Student: The target is the epsilon subunit of DNA polymerase III from Bacillales, and the binder is a 94-residue minibinder.

Target: MNTNKDNNDVIFLTNPTERIMHPFYNKQIVFTGALSTMTRAEAAKKARACGGLMQGAVTKDTAFVILGHNRRGKSTKHLKAEQLIQLGHDIQIIAEDDFIWLISMQKEYIPSSLQ

Starting binder: QIDLRLEMRDDGRVFLKNPKEVINAFREIDLEGEEPSGILISAILKLLQYVKDEDKRKRIPSYGKELIDVYLSEDRDVEKLRELVRKIISILEE

Co-folded model of the target and the binder:
């Protein structure tokens, strides 16, 4: 269930060797809760720069769920991710500080033809 | 191959129950090989999921970034990579 609705530009390429340079590459990412360091739009842009695929709902194909602050405890997305993890799906729930570290590792894709 | 179990915390961070297997996998990564950097980054992220201590959580990421920078350099200094791996593991085991 992969719905890639972002623009396909230089950042999102299908070079097999380069598509695993970052853990987000070609991975479905869901945000839940408010981030303390940036807006959701800013976070999505940074995740896309790492090759991430932004999704609005948690499914069995989700790779990362990024937890912001939620005033009412666990969000519906958070609970769904936990349910799917218990069923054996490979979903990783990470805190905002882990997300910030990951996007600090973003590497701009440079096609081999540019050399 | 790694059976990772998640343990949730009050602040929403997720911690795996079997850190020894993740540390061993990290130790076994071929630093001289052609493994893509995403594998190293993913391994460090998984290790961070075990860390409760805020001091360690601040210290490990900087060594992790240095490890990736050296790994991706054209003149890869493998001995420096081994030193950084040992440092990260040492911090985890304090």
């Amino acid at each position: 269930m992969n719905t890639n609705k972002d623009n396909n530009d230089v950042i999102f390429l299908t070079n097999p060797t380069e598509r695993i340079m970052h853990p987000f590459y070609n991975k479905q990412i869901v945000f839940t809760g408010a981030l303390s360091t940036m807006t959701r739009a800013e976070a999505a842009k940074k995740a896309r720069a790492c090759g991430g695929l932004m999704q609005g709902a948690v499914t069995k194909d989700t790779a990362f769920v990024i937890l912001g602050h939620n005033r009412r405890g666990k969000s519906t997305k958070h609970l769904k991710a936990e349910q799917l993890i218990q069923l054996g799906h490979d979903i990783q729930i990470i805190a905002e500080d882990d997300f910030i570290w990951l996007i600090s590792m973003q590497k701009e894709y440079i096609p081999s033809s540019l050399q | 191959q790694i059976d990772l179990r998640l343990e949730m915390r009050d602040d929403g961070r997720v911690f795996l129950k079997n850190p020894k297997e993740v540390i061993n996998a990290f130790r076994e990564i071929d630093l001289e090989g052609e493994e893509p950097s995403g594998i190293l980054i993913s391994a460090i992220l998984k290790l961070l999921q075990y860390v409760k201590d805020e001091d360690k959580r601040k210290r490990i990421p900087s060594y992790g970034k240095e490890l990736i920078d050296v790994y991706l350099s054209e003149d890869r200094d493998v001995e420096k990579l081994r030193e950084l791996v040992r440092k990260i593991i040492s911090i985890l085991e304090e």

How does it sit?

Tutor: Every structure and every effect on binding here is a computed prediction, not a measurement. In the binder's second helix, Ser37 and Gly38 hydrogen-bond to the target's backbone around Ile20 and Met21. Ile41 and Ile44 rest against target Trp101, while Leu45 nestles among target Phe64, Ile94, Asp98 and Leu102. Gln49 hydrogen-bonds to target Asp98. In the third helix, Arg57 forms salt bridges with target Asp97 and Asp98, Pro61 meets target Trp101, and Lys65 lies against target Met105.

Student: Can you help me understand how the binder swaps Met8Phe/Leu45Arg/Arg57His/Lys65Gln affect recognition?

Tutor: Predicted recognition suffers badly, and no reliable pose emerges. Arg45 would put a charge in a mostly oily patch, while His57 probably weakens the salt bridges. With simultaneous swaps, such reasons are inferences.

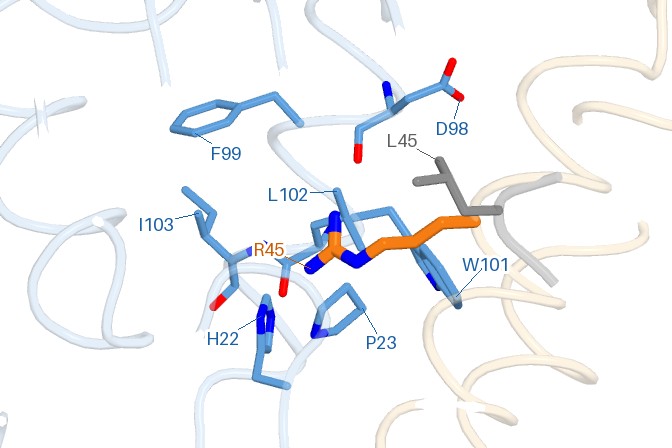
Leu45Arg overlaid on the earlier pose near target Asp98, Trp101 and Leu102, with the old side chain gray, the new orange and the target blue. These views use one predicted model apiece and draw its polar contacts as dashes; only those that persist from model to model count as bonds in the text.

Student: Should I prioritize Gly12Glu/Ile41Leu/Pro61Ile/Lys65Arg?

Tutor: No, predicted binding falls sharply, leaving the placement uncertain. Even modest swaps at 41 and 65 might disturb the fit against target Met105, and Ile61 replaces the proline touching target Trp101.

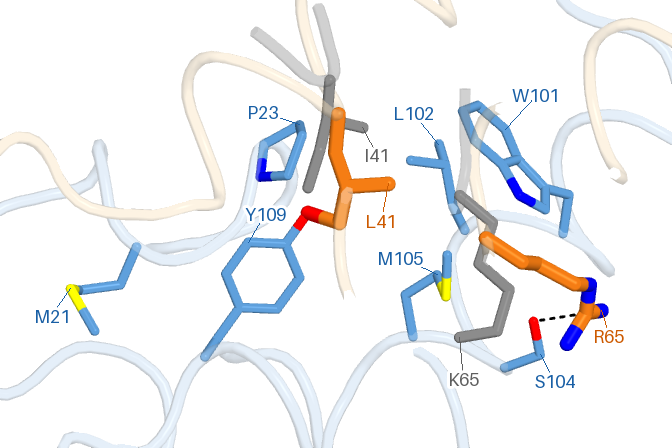
Ile41Leu and Lys65Arg near target Pro23, Trp101 and Met105.

Student: Would I regret ordering Ser37Ile/Ile39Val/Leu45Val/Arg57Ile?

Tutor: Probably; modelled binding gets much worse, with no dependable pose. Ile37 lacks serine's hydrogen-bonding hydroxyl, Ile57 cannot pair with the target's aspartates, and Val45 may be too short for leucine's patch.

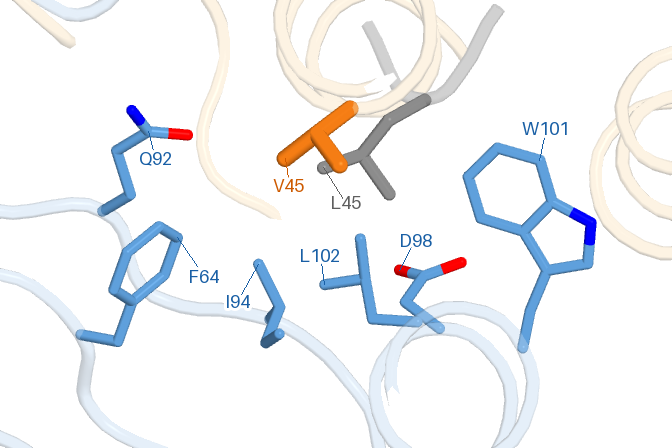
Leu45Val near target Phe64, Ile94 and Leu102.

Student: Does Val14Ala/Ile44Phe/Leu45Asn retain, exceed or fall short of the binding of the best design so far?

Tutor: It falls far short in the prediction, and its position is unresolved. Polar Asn45 seems a poor match for the target's hydrophobic patch, and Phe44 may crowd target Trp101.

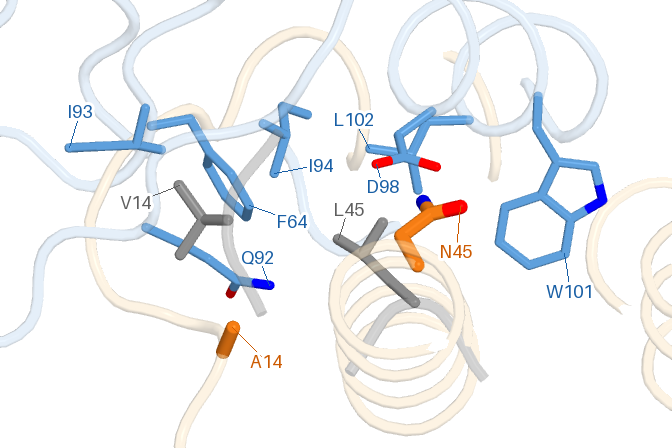
Leu45Asn and Val14Ala overlaid on the earlier pose near target Phe64, Ile94 and Leu102.

Student: Is binding gained or reduced with Gly38Asp/Leu48Val/Gln49Pro?

Tutor: Greatly reduced, as modelled, with no clear docking. Asp38 adds a side chain where the two backbones meet. Pro49 cannot supply glutamine's hydrogen bond to target Asp98 and may distort the helix.

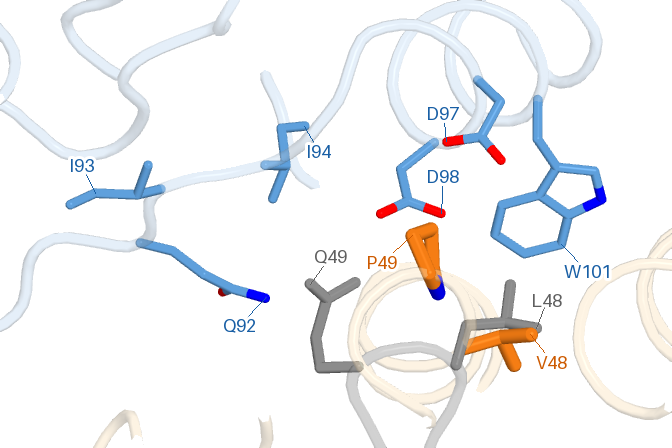
Gln49Pro and Leu48Val overlaid on the earlier pose near target Ile94 and Asp98.

Student: What does Leu6Phe/Ser37Thr/Gly38Phe do to recognition?

Tutor: Recognition is predicted to suffer greatly, and no trustworthy pose appears. Thr37 keeps a hydroxyl, so bulky Phe38 is the likelier problem: glycine allows a close approach to target Ile20 and Met21.

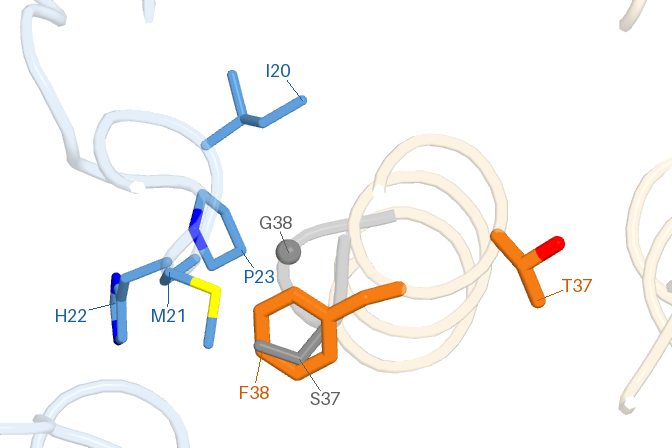
Gly38Phe and Ser37Thr overlaid on the earlier pose near target Ile20 and Met21.

Student: Does Val14Ala/Leu45Trp/Ile68Val deserve priority?

Tutor: No, expected binding drops steeply, without a settled pose. Tryptophan is hydrophobic but may be too large for Leu45's space. Val68 trims a residue that only grazed target Met105.

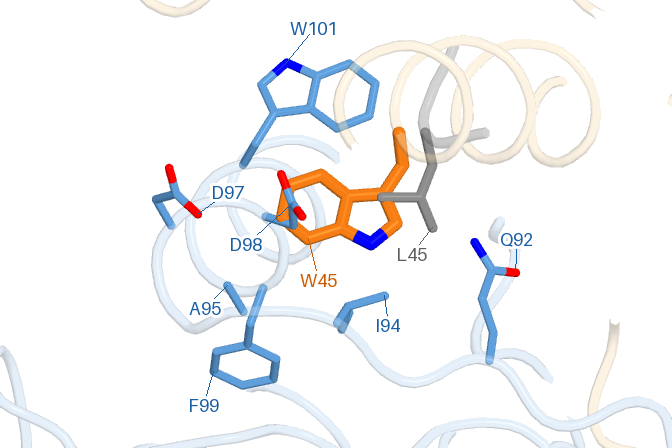
Leu45Trp overlaid on the earlier pose near target Ile94, Asp98 and Trp101.

Student: Is Ile41Met/Gln49Arg/Gly64Ile an order I'd regret?

Tutor: Probably; predicted binding is far worse and the docking uncertain. Met41 stays hydrophobic, and Arg49 could in principle pair with target Asp98. Ile64, though, adds bulk beside target Trp101, where glycine may have left necessary room.

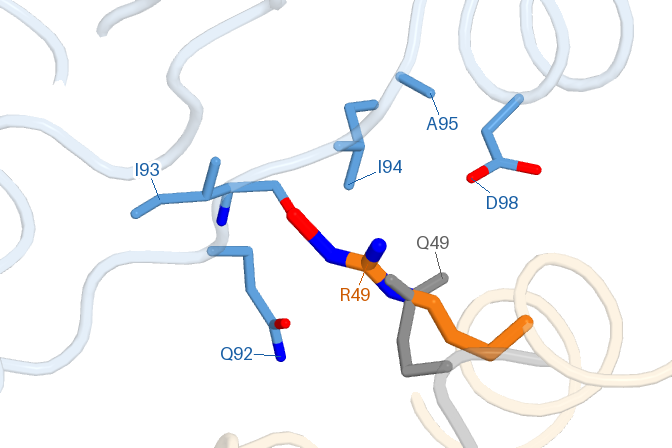
Gln49Arg near target Ile94 and Asp98.

Student: How does Leu6Ile/Pro61Ile/Ile68Leu compare with the best design so far?

Tutor: Its computed binding falls far short, with no credible pose. The swaps at 6 and 68 are conservative, with little target contact at stake. That casts suspicion on Ile61, whose branched shape may fit poorly against target Trp101.

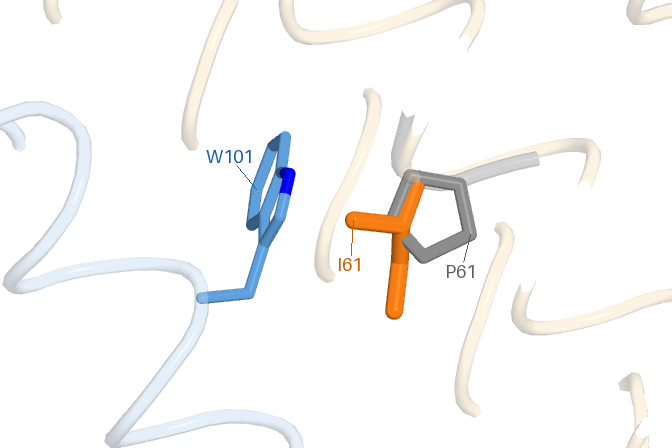
Pro61Ile overlaid on the earlier pose beside target Trp101.

Student: Do I gain or lose binding with Val14Ala/Ser37Leu/Ile44Leu/Lys65Phe?

Tutor: You lose a great deal of predicted binding, and the binder shifts. Phe65 now touches target Ile20 and Tyr109, but positions 37 and 44 lose steady contact. Gly38's hydrogen bond to target Met21 goes, as does Leu45's contact with target Ile94 and Asp98. The new aromatic contacts apparently cannot compensate.

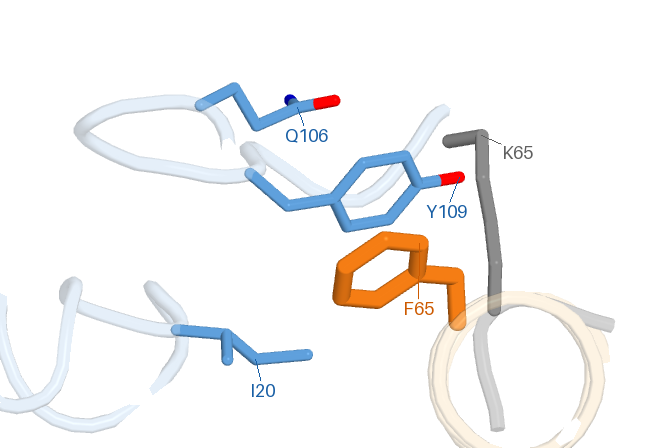
Lys65Phe near target Ile20 and Tyr109, with the old binder overlaid on the new pose.

Student: How is recognition affected by Gly38Met/Gln49Arg/Arg57Tyr?

Tutor: It suffers severely in the prediction, which finds no firm placement. Met38 may obstruct the backbone approach, and Tyr57 gives up the charge that paired with target Asp97 and Asp98.

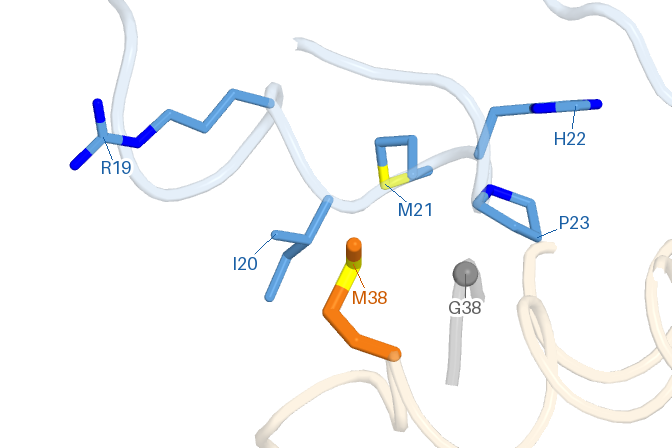
Gly38Met overlaid on the earlier pose near target Ile20 and Met21.

Student: Should Asp10Glu/Ile41Met/Lys46Arg be a priority?

Tutor: Yes, predicted binding rises, making this the best design so far, and all three swaps carry forward. Lys46 only brushed target Gln92; Arg46 lies against it and forms a salt bridge with target Asp90, plausibly through its longer reach. Met41 keeps contact with target Pro23 and Met105 but leaves Trp101. Glu10 has no steady target contact. The salt bridge is an attractive explanation, though this step doesn't isolate it.

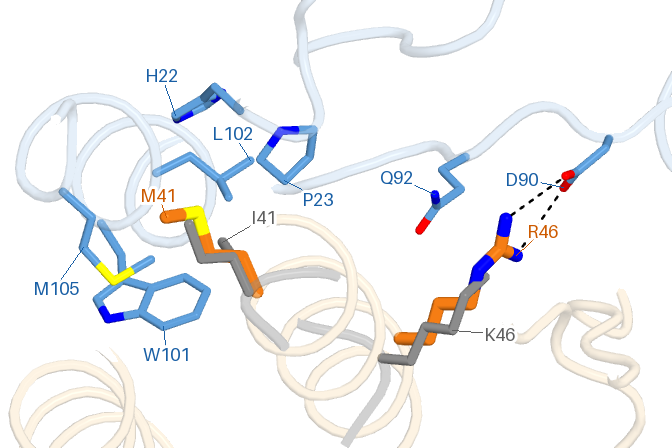
Ile41Met and Lys46Arg near target Pro23, Asp90, Gln92 and Met105.

Student: Building on that, would I regret Gly38Trp/Gln49Phe/Pro61Glu?

Tutor: Probably; modelled binding is much worse, and no reliable pose remains. Gly38 now only skims target Met21 and Pro23, but tryptophan may still be too big there. Phe49 cannot hydrogen-bond to target Asp98, and Glu61 brings negative charge near that acid.

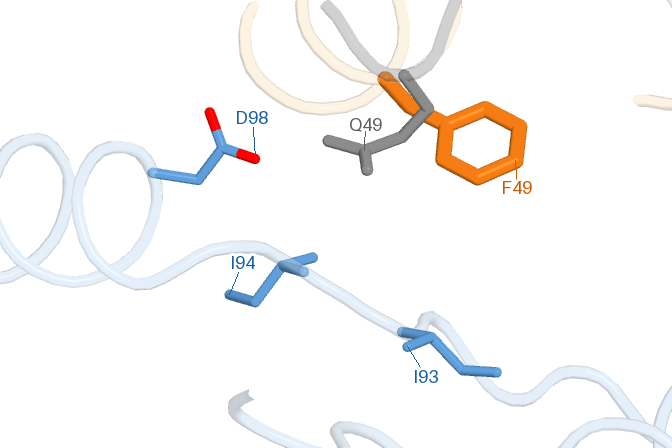
Gln49Phe overlaid on the earlier pose near target Ile94 and Asp98.

Student: Does Gly38Arg/Met41Glu/Leu72Met match, exceed or trail the best design so far?

Tutor: It trails far behind in predicted binding, with its placement in doubt. Glu41 would put a charge against nonpolar target Pro23 and Met105, and Arg38 again fills the space glycine leaves open.

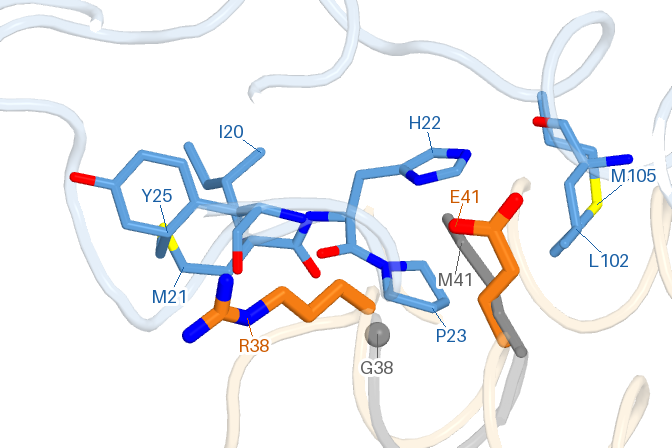
Met41Glu and Gly38Arg overlaid on the earlier pose near target Met21, Pro23 and Met105.

Student: Is binding gained or reduced with Ile2Leu/Arg5Tyr/Pro36Asp/Arg46His?

Tutor: Heavily reduced, by prediction, with no convincing pose. Pro36 was touching target Glu18, which could repel an aspartate. His46, shorter and mostly neutral, is unlikely to keep the salt bridge to target Asp90.

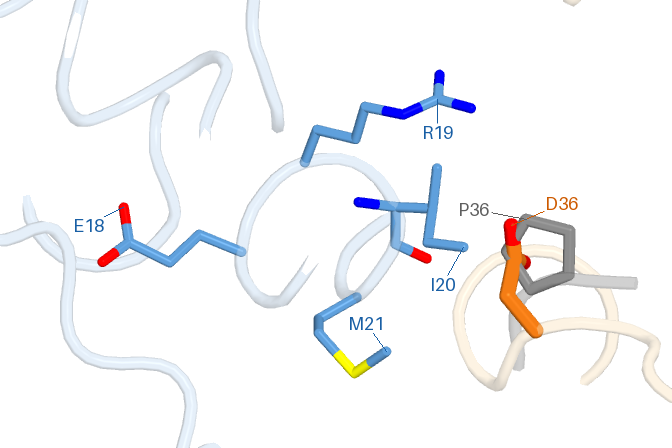
Pro36Asp near target Glu18, Arg19 and Ile20.

Student: What happens to recognition with Met8Val/Phe15Arg/Arg57Lys/Pro61Arg?

Tutor: Predicted recognition improves, and all four swaps carry forward into the new best design so far. Arg61 preserves proline's contact and backbone hydrogen bond with target Trp101, while adding contact with target Asp97 and a salt bridge to Asp98. Lys57 bridges only to target Asp98, and Val8 and Arg15 make no steady target contact. Elsewhere, Tyr71 gains a backbone hydrogen bond to target Arg19, while Leu45 and Gln49 let go of target Asp98. Arginine's long, positively tipped chain plausibly suits an aromatic ring flanked by acids, but the credit belongs to the set.

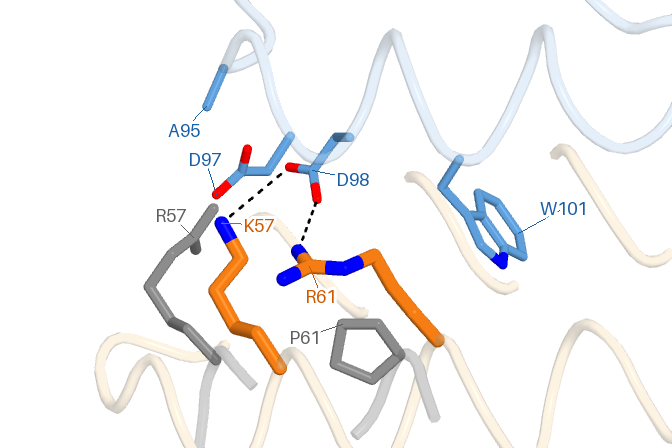
Pro61Arg and Arg57Lys near target Asp97, Asp98 and Trp101.

Student: Should I prioritize Leu45Glu/Arg46Met/Asp69Gln?

Tutor: No, computed binding falls a long way, and the binder adopts a different pose where none of these residues steadily touches the target. Glu45 presumably resists burial against target Phe64, Ile94 and Leu102, and Met46 cannot form the salt bridge to target Asp90.

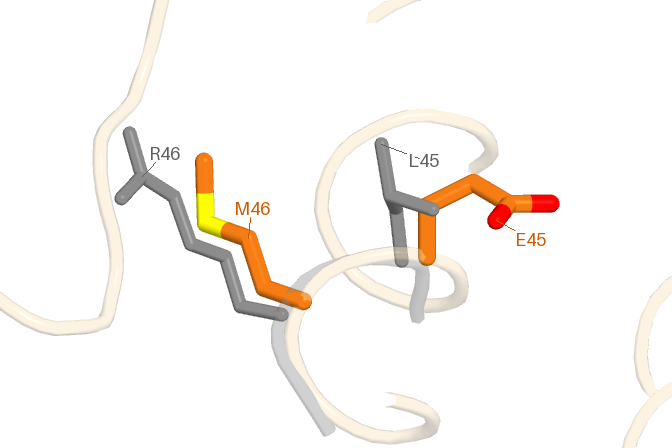
Leu45Glu and Arg46Met, with the old binder overlaid on the new pose and no target residue close enough to draw.

Student: Is Leu45Ala/Arg46Tyr/Arg61Lys something I'd regret ordering?

Tutor: Probably; predicted binding gets far worse. Ala45 keeps target Leu102 but loses Phe64 and Ile94, and Tyr46 loses target Asp90 and merely grazes Gln92. Lys61 still holds target Trp101 and bridges to both Asp97 and Asp98, so the damage more likely comes from 45 and 46. A new salt bridge from binder Arg5 to target Asp90 does not rescue it.

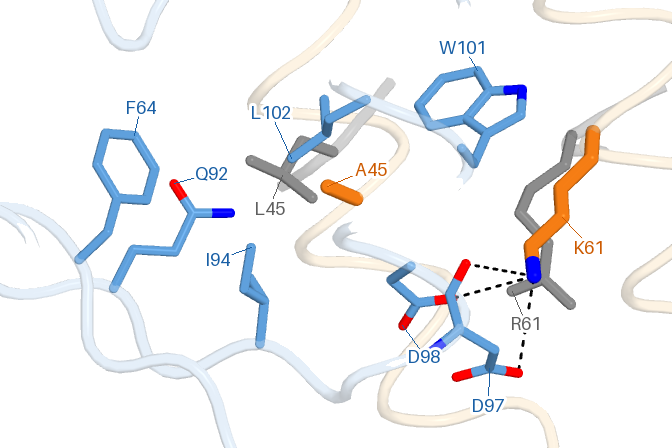
Arg61Lys and Leu45Ala near target Phe64, Ile94, Asp98 and Trp101.

Student: Which design is best overall?

Tutor: The one carrying Met8Val/Asp10Glu/Phe15Arg/Ile41Met/Lys46Arg/Arg57Lys/Pro61Arg. Its predicted binding is far better than the starting design's, and its interface is modelled with confidence.

Final binder: QIDLRLEVREDGRVRLKNPKEVINAFREIDLEGEEPSGILMSAILRLLQYVKDEDKKKRIRSYGKELIDVYLSEDRDVEKLRELVRKIISILEE

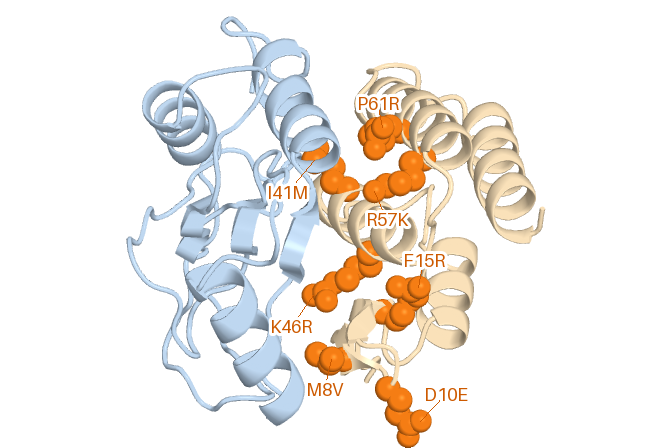
The whole final complex, with the target pale blue, the binder pale orange and side chains that differ from the start as orange spheres.

Student: What does this target want from a binder?

Tutor: The predictions favor a hydrophobic center with positive charges beside it, though no swap is tested alone. The center is Leu45 against target Phe64, Ile94 and Leu102, Met41 against target Pro23 and Met105, and Ile44 against target Trp101. Beside it, Arg46 pairs with target Asp90, Lys57 and Arg61 with target Asp98, and Lys65 with target Glu108. Arg61 also lies along target Trp101.

At the target's loop, they favor Pro36 and the small Ser37 and Gly38, with the latter two hydrogen-bonding to the backbone of target Arg19 and Ile20. The binder's Tyr71 and Leu72 also hold target Arg19.

They disfavor any side chain at 38, resizing or adding polarity at 45, an acid at 41 or 61, and giving up the positive charge at 46 or 57.